The binder covers a largely helical surface of an HTH MarR-type domain-containing protein from Lactobacillaceae. The surface is rich in arginine and lysine, whose long side chains offer both charged tips for pairing and aliphatic stems for packing.

Target sequence: MKNIGYLAQDISILHRQYYKDTRDEFNQINLNPTAACILLAVSDYENISQNQVARSLVIDKGLATREINKMNQLNYLTKSDGAGKTKVLNLTEEGKKIVTKVQKIRSQWWEDRFVKAGIQKDSPLVSSIEAVVSTIVDPIEK

The starting design is an 84-residue minibinder, two helices joined by an acidic loop: GREEARREYLDAIDRVEARYLRQVAVILAEVRARNGGDEDADEDDLSPADQASYDRVEALEEAMYNQFDVLYDAFQAEMERLSQ

In silico complex, binder last:
Amino acid sequence: MKNIGYLAQDISILHRQYYKDTRDEFNQINLNPTAACILLAVSDYENISQNQVARSLVIDKGLATREINKMNQLNYLTKSDGAGKTKVLNLTEEGKKIVTKVQKIRSQWWEDRFVKAGIQKDSPLVSSIEAVVSTIVDPIEK
Amino acid sequence: GREEARREYLDAIDRVEARYLRQVAVILAEVRARNGGDEDADEDDLSPADQASYDRVEALEEAMYNQFDVLYDAFQAEMERLSQ
């Protein structure tokens, strides 16, 4: 059994392989893997702000804005006025279709990995990772 | 052997990623300096200078992943050779 510190290396390997394996499929729907995460955050939380997206994903605010603006130009999401200078985001009907494709690409990759590793779908692995992530990111209020 | 090949591959990947992160950190610091570090505002539009900075970040990311592809292919070829 490896020391628990090897999770850093393992997570890095998983992330790089996931990105490498999925970027061509995401490119076919005019996304990169980061933009896909942003679009899913918009799907998960109505009227989410650009700041909330960046904080929830632990990414640079300007990088998030760049990707959001590209998806707005593609008509995947809309921007509307919120409090103060804040813009809030929601999916278009086209964005909802794209989210379905995003979910399929991502789940297919992970399901294939679980099968190859002999890990059952009811494994506590996912909830355990989510618990660790919750120590880093603040919850988005509804 | 295989273990040495894997270690050399992961070391090369780490060096490529470290260079990318350093280059991106410089660009993002320049963007923050241009904008005074204002974290409370959701800006709707990026200035032309900020847009150019983020275009450069995207190009660096693309280059990093292209280098990862080259390193992975070389590693796989070496592992296949060692299995014969």
């Amino acid at each position: 059994m490896k020391n628990i510190g090897y999770l850093a290396q393992d997570i890095s390997i998983l992330h790089r392989q996931y990105y490498k394996d999925t970027r061509d499929e995401f490119n076919q729907i005019n996304l990169n893997p980061t933009a896909a995460c942003i679009l899913l955050a918009v799907s998960d939380y109505e009227n989410i702000s650009q700041n909330q997206v960046a904080r929830s994903l632990v990414i640079d605010k300007g990088l998030a804005t760049r990707e959001i603006n590209k998806m707005n130009q593609l008509n995947y999401l809309t921007k509307s006025d919120g409090a103060g200078k804040t813009k809030v985001l929601n999916l278009t009907e086209e964005g909802k279709k794209i989210v379905t494709k995003v979910q399929k690409i991502r789940s297919q990759w992970w399901e294939d990995r679980f099968v190859k590793a002999g890990i059952q779908k009811d494994s506590p692995l996912v909830s355990s990772i989510e618990a660790v992530v919750s120590t880093i990111v603040d919850p988005i209020e509804k | 052997g295989r273990e040495e090949a894997r270690r050399e591959y992961l070391d090369a990947i780490d060096r490529v990623e470290a260079r990318y992160l350093r280059q991106v950190a410089v660009i993002l610091a320049e963007v923050r300096a241009r904008n005074g570090g204002d974290e409370d505002a959701d800006e709707d539009d990026l200035s032309p200078a900020d847009q150019a900075s983020y275009d450069r970040v995207e190009a660096l990311e693309e280059a990093m992943y292209n280098q990862f592809d080259v390193l992975y292919d070389a590693f796989q070829a070496e592992m296949e050779r060692l299995s014969q």

Binder helix 2 lies across target D60, G62, L63 and R66 and continues to target Y19 and R16. The loop reaches target Q50, N51, K61, T65, R66 and N69, while helix 1 touches target R16 and D60. All structures are computed, and each change in binding reflects a model's assessment of the predicted interface, not a measurement. Every mutant is made from the best design so far, called the parent, and compared with it.

## Mutant 1: L10P

Binder L10, in helix 1, only grazes target Q9 and R16. With proline there, predicted binding is about the same. P10 makes no steady contact, and elsewhere hydrogen bonds to target K61 and Y19 give way to one with H15. Proline usually strains a helix, but this position may be too peripheral for that to register.

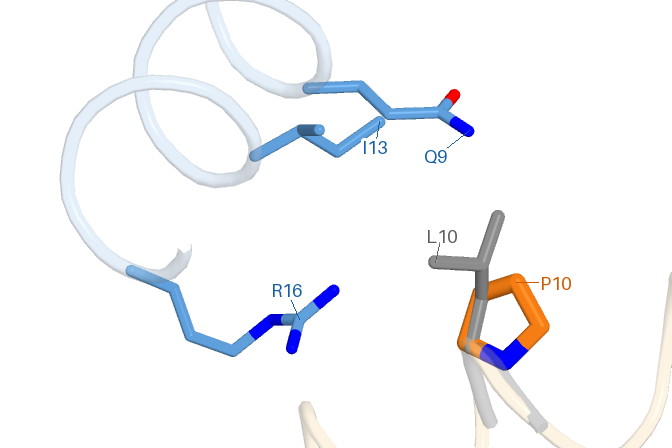
L10P with target Q9, I13 and R16; the old side chain is gray, the new one orange and target residues blue. Here and below, any dashes link polar atoms that lie close in one sampled model; the discussion ignores those that don't recur across predictions.

## Mutant 2: D42K

In the binder loop, D42 rests against target Q50 and N51 and hydrogen-bonds to the N51 backbone. Reversing its charge leaves the modelled interface about as good as before. K42 instead makes a backbone hydrogen bond to target T65, while binder A41 loses its bond to target K61, apparently an even trade.

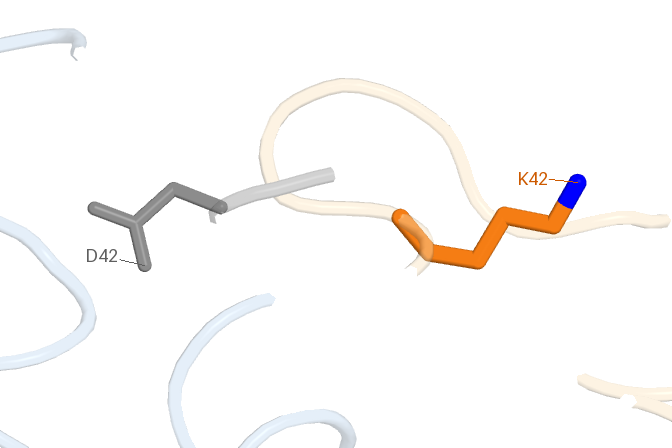
D42K, with the old binder laid onto the new pose.

## Mutant 3: E58D and E61V

In helix 2, binder E58 forms salt bridges with target R66 and K70, and binder E61 hydrogen-bonds to target Y19. The double mutant scores level with the parent. The shorter D58 keeps R66 but loses K70 and sits near the like charge of target E67, while V61 has no steady partner. The lost polar contacts seem to be worth little.

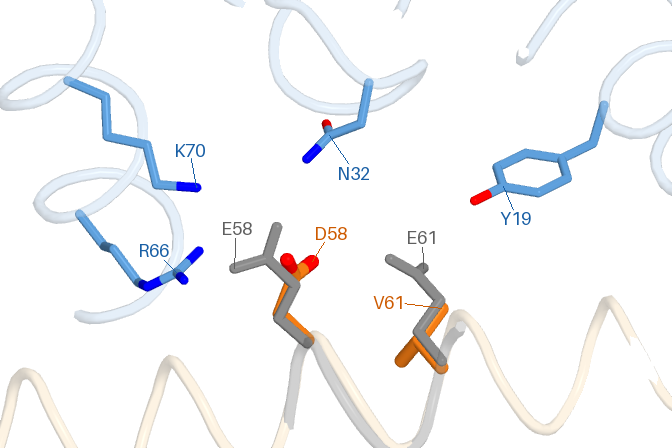
E58D and E61V with target Y19, N32, R66 and K70.

## Mutant 4: A41L and E62D

Binder A41 makes a backbone hydrogen bond from the loop to target K61, and binder E62, in helix 2, brushes target R23. Together the edits have little effect on predicted binding. L41 loses the bond and only skims target N51 and K61, and D62 stays at the fringe of R23. The starting design remains the parent.

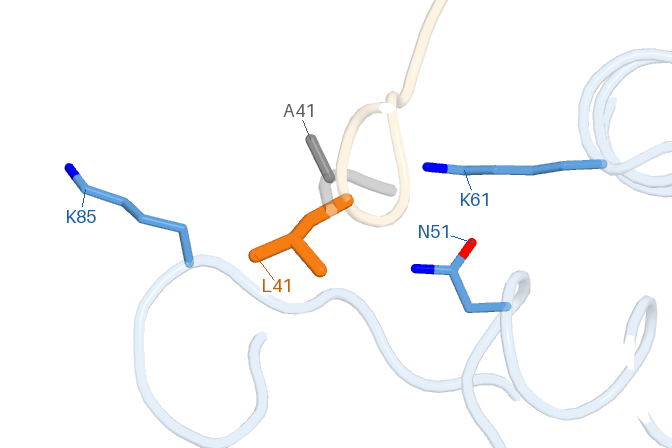
A41L with target N51, K61 and K85.

## Mutant 5: D42N and D44L

Both edits remove a charge from the binder loop, where D42 contacts target Q50 and N51 and D44 makes a backbone hydrogen bond to target N69. The pair is predicted to boost binding and is carried forward.

The loop's contacts reorganize. Binder N42 and E43 make backbone hydrogen bonds to target T65, and E43 lies against target N51. Binder L44 makes a backbone bond to target K79 and leans on target K87, while binder D40 forms a salt bridge with target K61. Hydrogen bonds from binder A41 and E61 disappear. A better-seated loop probably explains the gain, though this mutant cannot assign it to either edit.

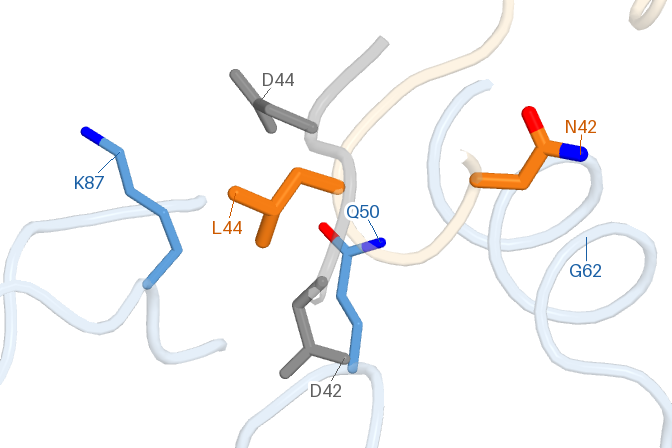
D42N and D44L with target Q50, G62 and K87, the old binder laid onto the new pose.

## Mutant 6: L46F and E61R

Binder L46, in the loop, sits against target T65 and R66, while binder E61 now hardly reaches target Y19. With both edited, the modelled interface deteriorates. F46 keeps the same partners and R61 hydrogen-bonds to target Y19 and T34, but the loop loses its backbone bonds to target T65 and K79. The larger ring may unseat the loop, although an added arginine facing a basic surface could also contribute.

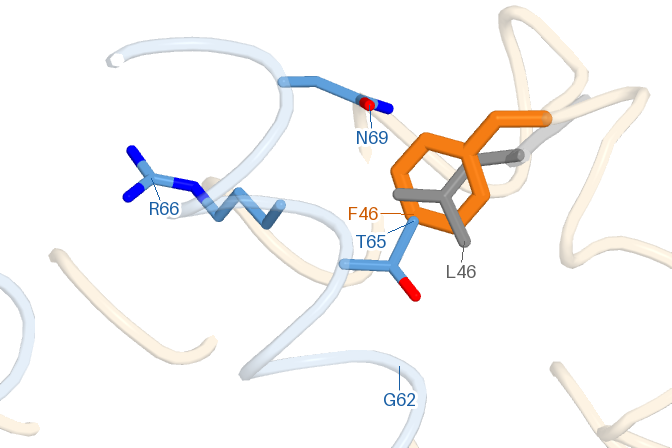
L46F with target G62, T65, R66 and N69.

## Mutant 7: I13Q and D14L

On helix 1, binder I13 lies against target R16, which binder D14 touches only lightly. Predicted binding is essentially unchanged. Q13 keeps the R16 contact, L14 grazes target S12 and R16, and binder E17 and Y65 pick up packing against target R16 and R23, respectively. Glutamine's methylenes may serve as well as isoleucine beside an arginine stem. Neither edit is kept.

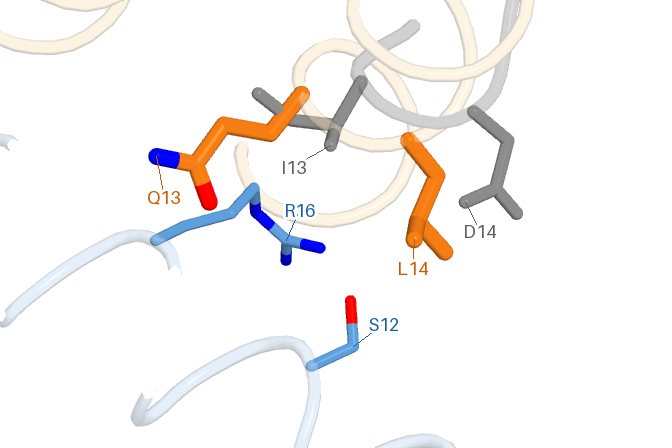
I13Q and D14L with target S12 and R16.

## Mutant 8: Y65H

Binder Y65, in helix 2, packs against target Y19 and hydrogen-bonds to target H15. The histidine mutant is predicted to bind better and becomes the parent. H65 retains the Y19 packing without the hydrogen bond. A smaller polar ring may fit more comfortably here, but no new contact accounts for the gain.

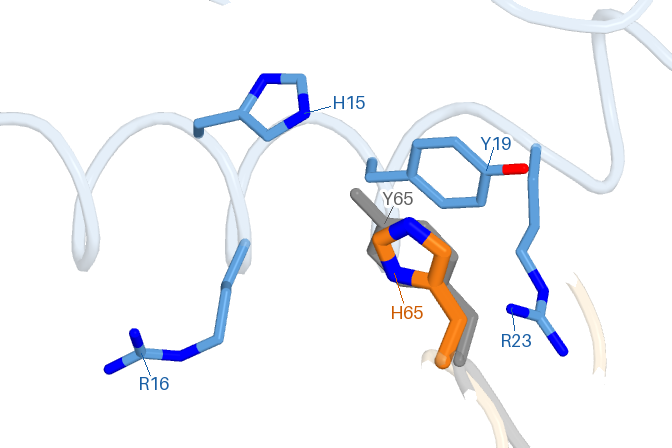
Y65H with target H15, R16, Y19 and R23.

## Mutant 9: E62I

In this parent, binder E62 on helix 2 has no steady contact with the target. Isoleucine makes predicted binding stronger, and the edit is kept. I62 only brushes target Y19 and R23, so new packing is a thin explanation. Removing a carboxylate from a very acidic helix, or putting a nonpolar group beside the tyrosine, may help.

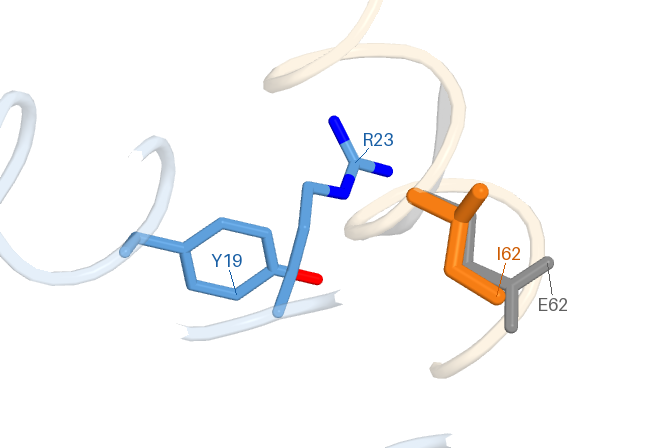
E62I with target Y19 and R23.

## Mutant 10: E58I and Y72S

Binder E58 hydrogen-bonds to target N32 and pairs with target R66 and K70, but also lies near the negative charge of target E67. Farther along helix 2, binder Y72 skims target K20. The modelled interface improves, and both edits pass into the parent.

I58 packs against target L63 and R66, while S72 remains marginal. Plausibly, nonpolar packing and relief from E67 repulsion outweigh the lost salt bridges, which must compete with water. The contribution of Y72S cannot be separated, however.

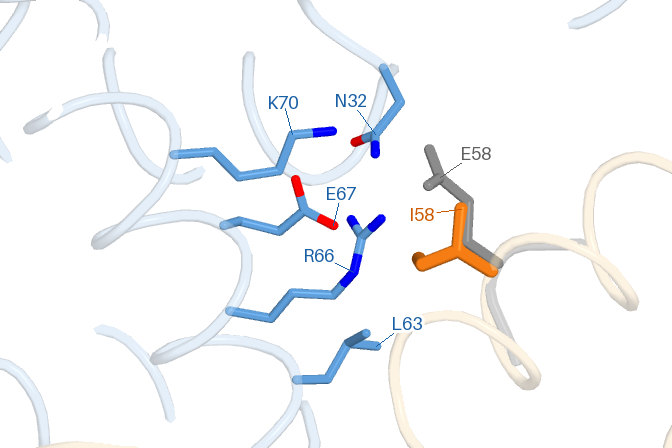
E58I with target N32, L63, R66, E67 and K70.

## Mutant 11: I62V

Binder I62 makes glancing contact with target Y19, and valine shortens it by one carbon. The mutant scores about the same as the parent, so isoleucine stays. V62 grazes target Y19 and R23, and the extra carbon evidently matters little at such a loose contact.

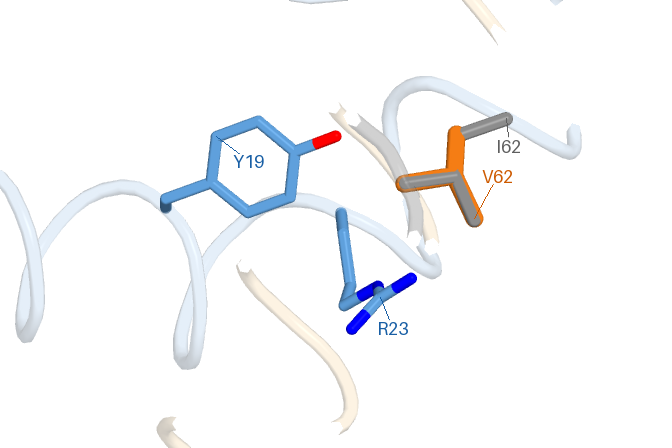
I62V with target Y19 and R23.

## Mutant 12: D55W

Binder D55, in helix 2, forms a salt bridge with target R66. Tryptophan is predicted to diminish binding sharply. W55 lies against R66, but the pose shifts: binder I58 loses its R66 packing, and hydrogen bonds from binder D45 to target N69 and binder N66 to target R23 vanish. Losing the charge partner and adding bulk probably both disturb the fit around this arginine.

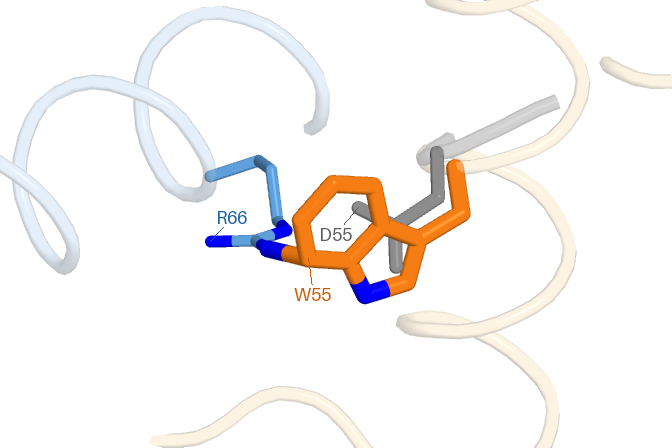
D55W with target R66.

## Mutant 13: Y54R

Binder Y54, in helix 2, nestles against target D60, G62, L63 and R66 and hydrogen-bonds to D60. With arginine, predicted binding is far weaker. The model cannot place the binder reliably, so there are no new contacts to interpret. A flexible cation is presumably a poor substitute for the ring, particularly beside target R66.

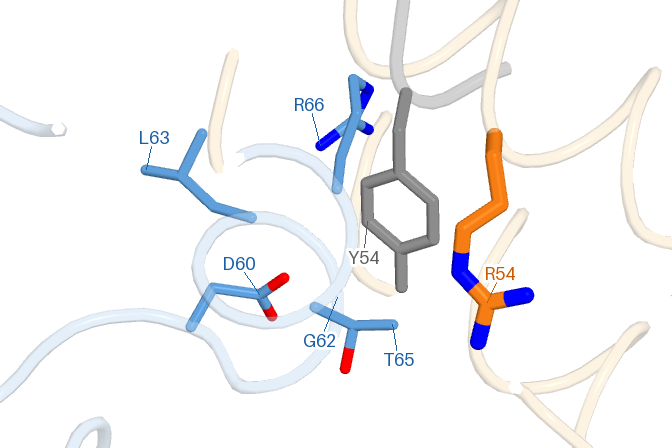
Y54R with target D60, G62, L63, T65 and R66.

## Mutant 14: L46Y

Binder L46 rests on target T65 and R66. The tyrosine mutant scores below the parent. Y46 keeps both partners, yet binder N42 and E43 lose their backbone bonds to target T65, and E43 its bond to target Q50. The resemblance to the L46F-containing mutant suggests that an aromatic ring here displaces the preceding loop.

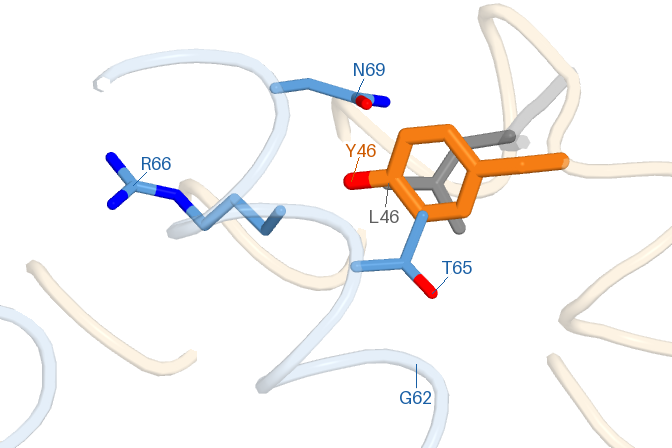
L46Y with target G62, T65, R66 and N69.

## Mutant 15: L46P

Proline now replaces the same binder leucine against target T65 and R66. This mutant is predicted to bind worse. P46 reaches only T65, binder Y54 loses its contacts with target D60, and binder E43 leaves target N51. Binder L28 and V57 gain packing on target D60 and L63, respectively, without making up the difference. Proline may be too short or too rigid here.

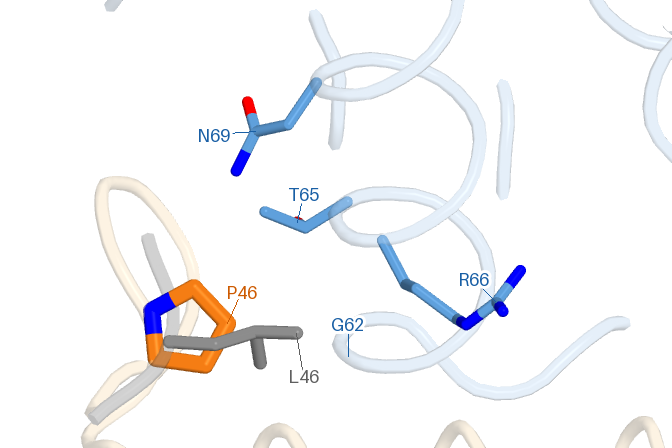
L46P with target G62, T65, R66 and N69.

## Mutant 16: L44D

Binder L44 leans on target K87 and makes a backbone hydrogen bond to target K79. Restoring aspartate leaves predicted binding about the same, and the parent keeps leucine. D44 loses the K87 packing but holds the K79 bond, and binder E39 gains a backbone bond to target K61. The leucine side chain thus looks dispensable in this background, hinting that D42N mattered more in mutant 5.

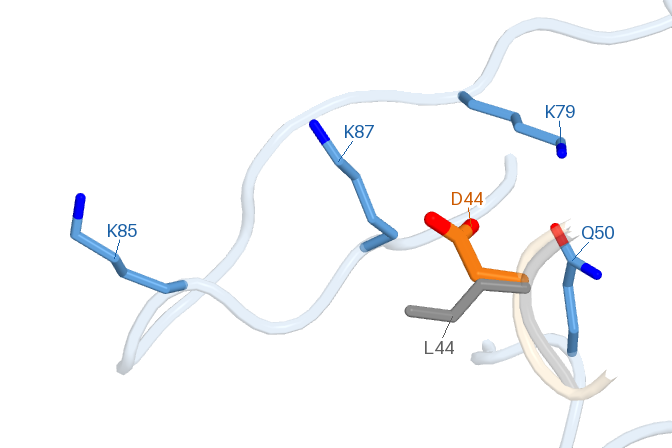
L44D with target Q50, K79, K85 and K87.

## Mutant 17: N42S and I62V

Binder N42 makes a backbone hydrogen bond to target T65, and binder I62 brushes target Y19. Predicted binding is weaker for the pair. V62 remains peripheral, while S42 switches its backbone bond to target Q50 and neighbouring loop residues lose hydrogen bonds to target T65, N69 and K79. Since I62V alone is neutral in this parent, N42S is the likely cause, perhaps by favoring another loop conformation.

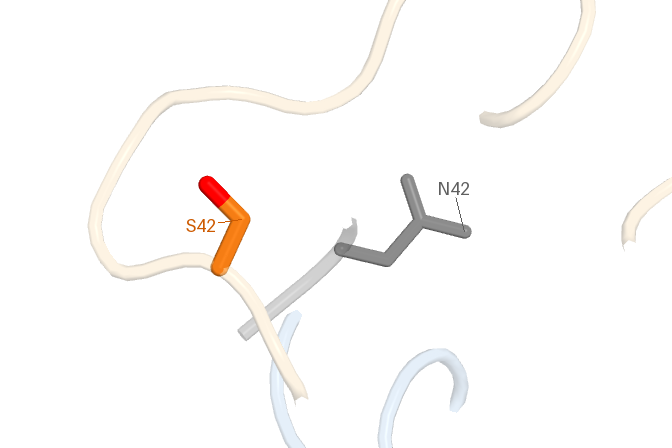
N42S, with the old binder laid onto the new pose.

## The resulting design

The best design is mutant 10, which carries D42N, D44L, E58I, E62I, Y65H and Y72S and is predicted to bind far better than the start.

Its sequence: GREEARREYLDAIDRVEARYLRQVAVILAEVRARNGGDEDANELDLSPADQASYDRVIALEIAMHNQFDVLSDAFQAEMERLSQ

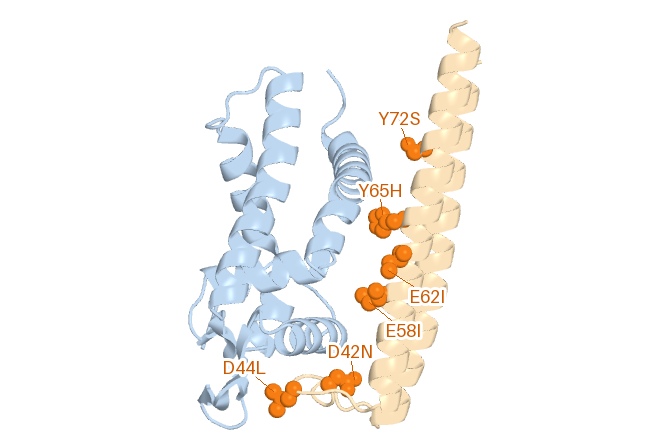
The whole final complex, with the target pale blue, the binder pale orange and side chains that differ from the start as orange spheres.

## What this target wants

The predictions favor a binder built around target L63 and R66. Binder Y54 supplies a ring and a hydrogen bond to target D60, and binder D55 supplies the counter-charge for R66. Arginine at 54 and tryptophan at 55 bring the largest predicted losses. Isoleucine at binder 58 suits the same patch, though it is tested only alongside Y72S.

In the binder loop, the predictions favor side chains that preserve the backbone hydrogen bonds to target T65 and K79: asparagine rather than serine at 42, and leucine rather than an aromatic at 46. Proline at 46 is also best avoided, whereas 44 accepts leucine or aspartate.

Near target Y19, histidine is favored over tyrosine at binder 65, and isoleucine or valine over glutamate at 62. Binder I13 and F68 cover target R16, and binder D69 and D73 pair with target R23 and K20, although F68, D69 and D73 are never varied. Across the series, an extra polar contact seems to matter less than keeping helix 2 and the loop seated together.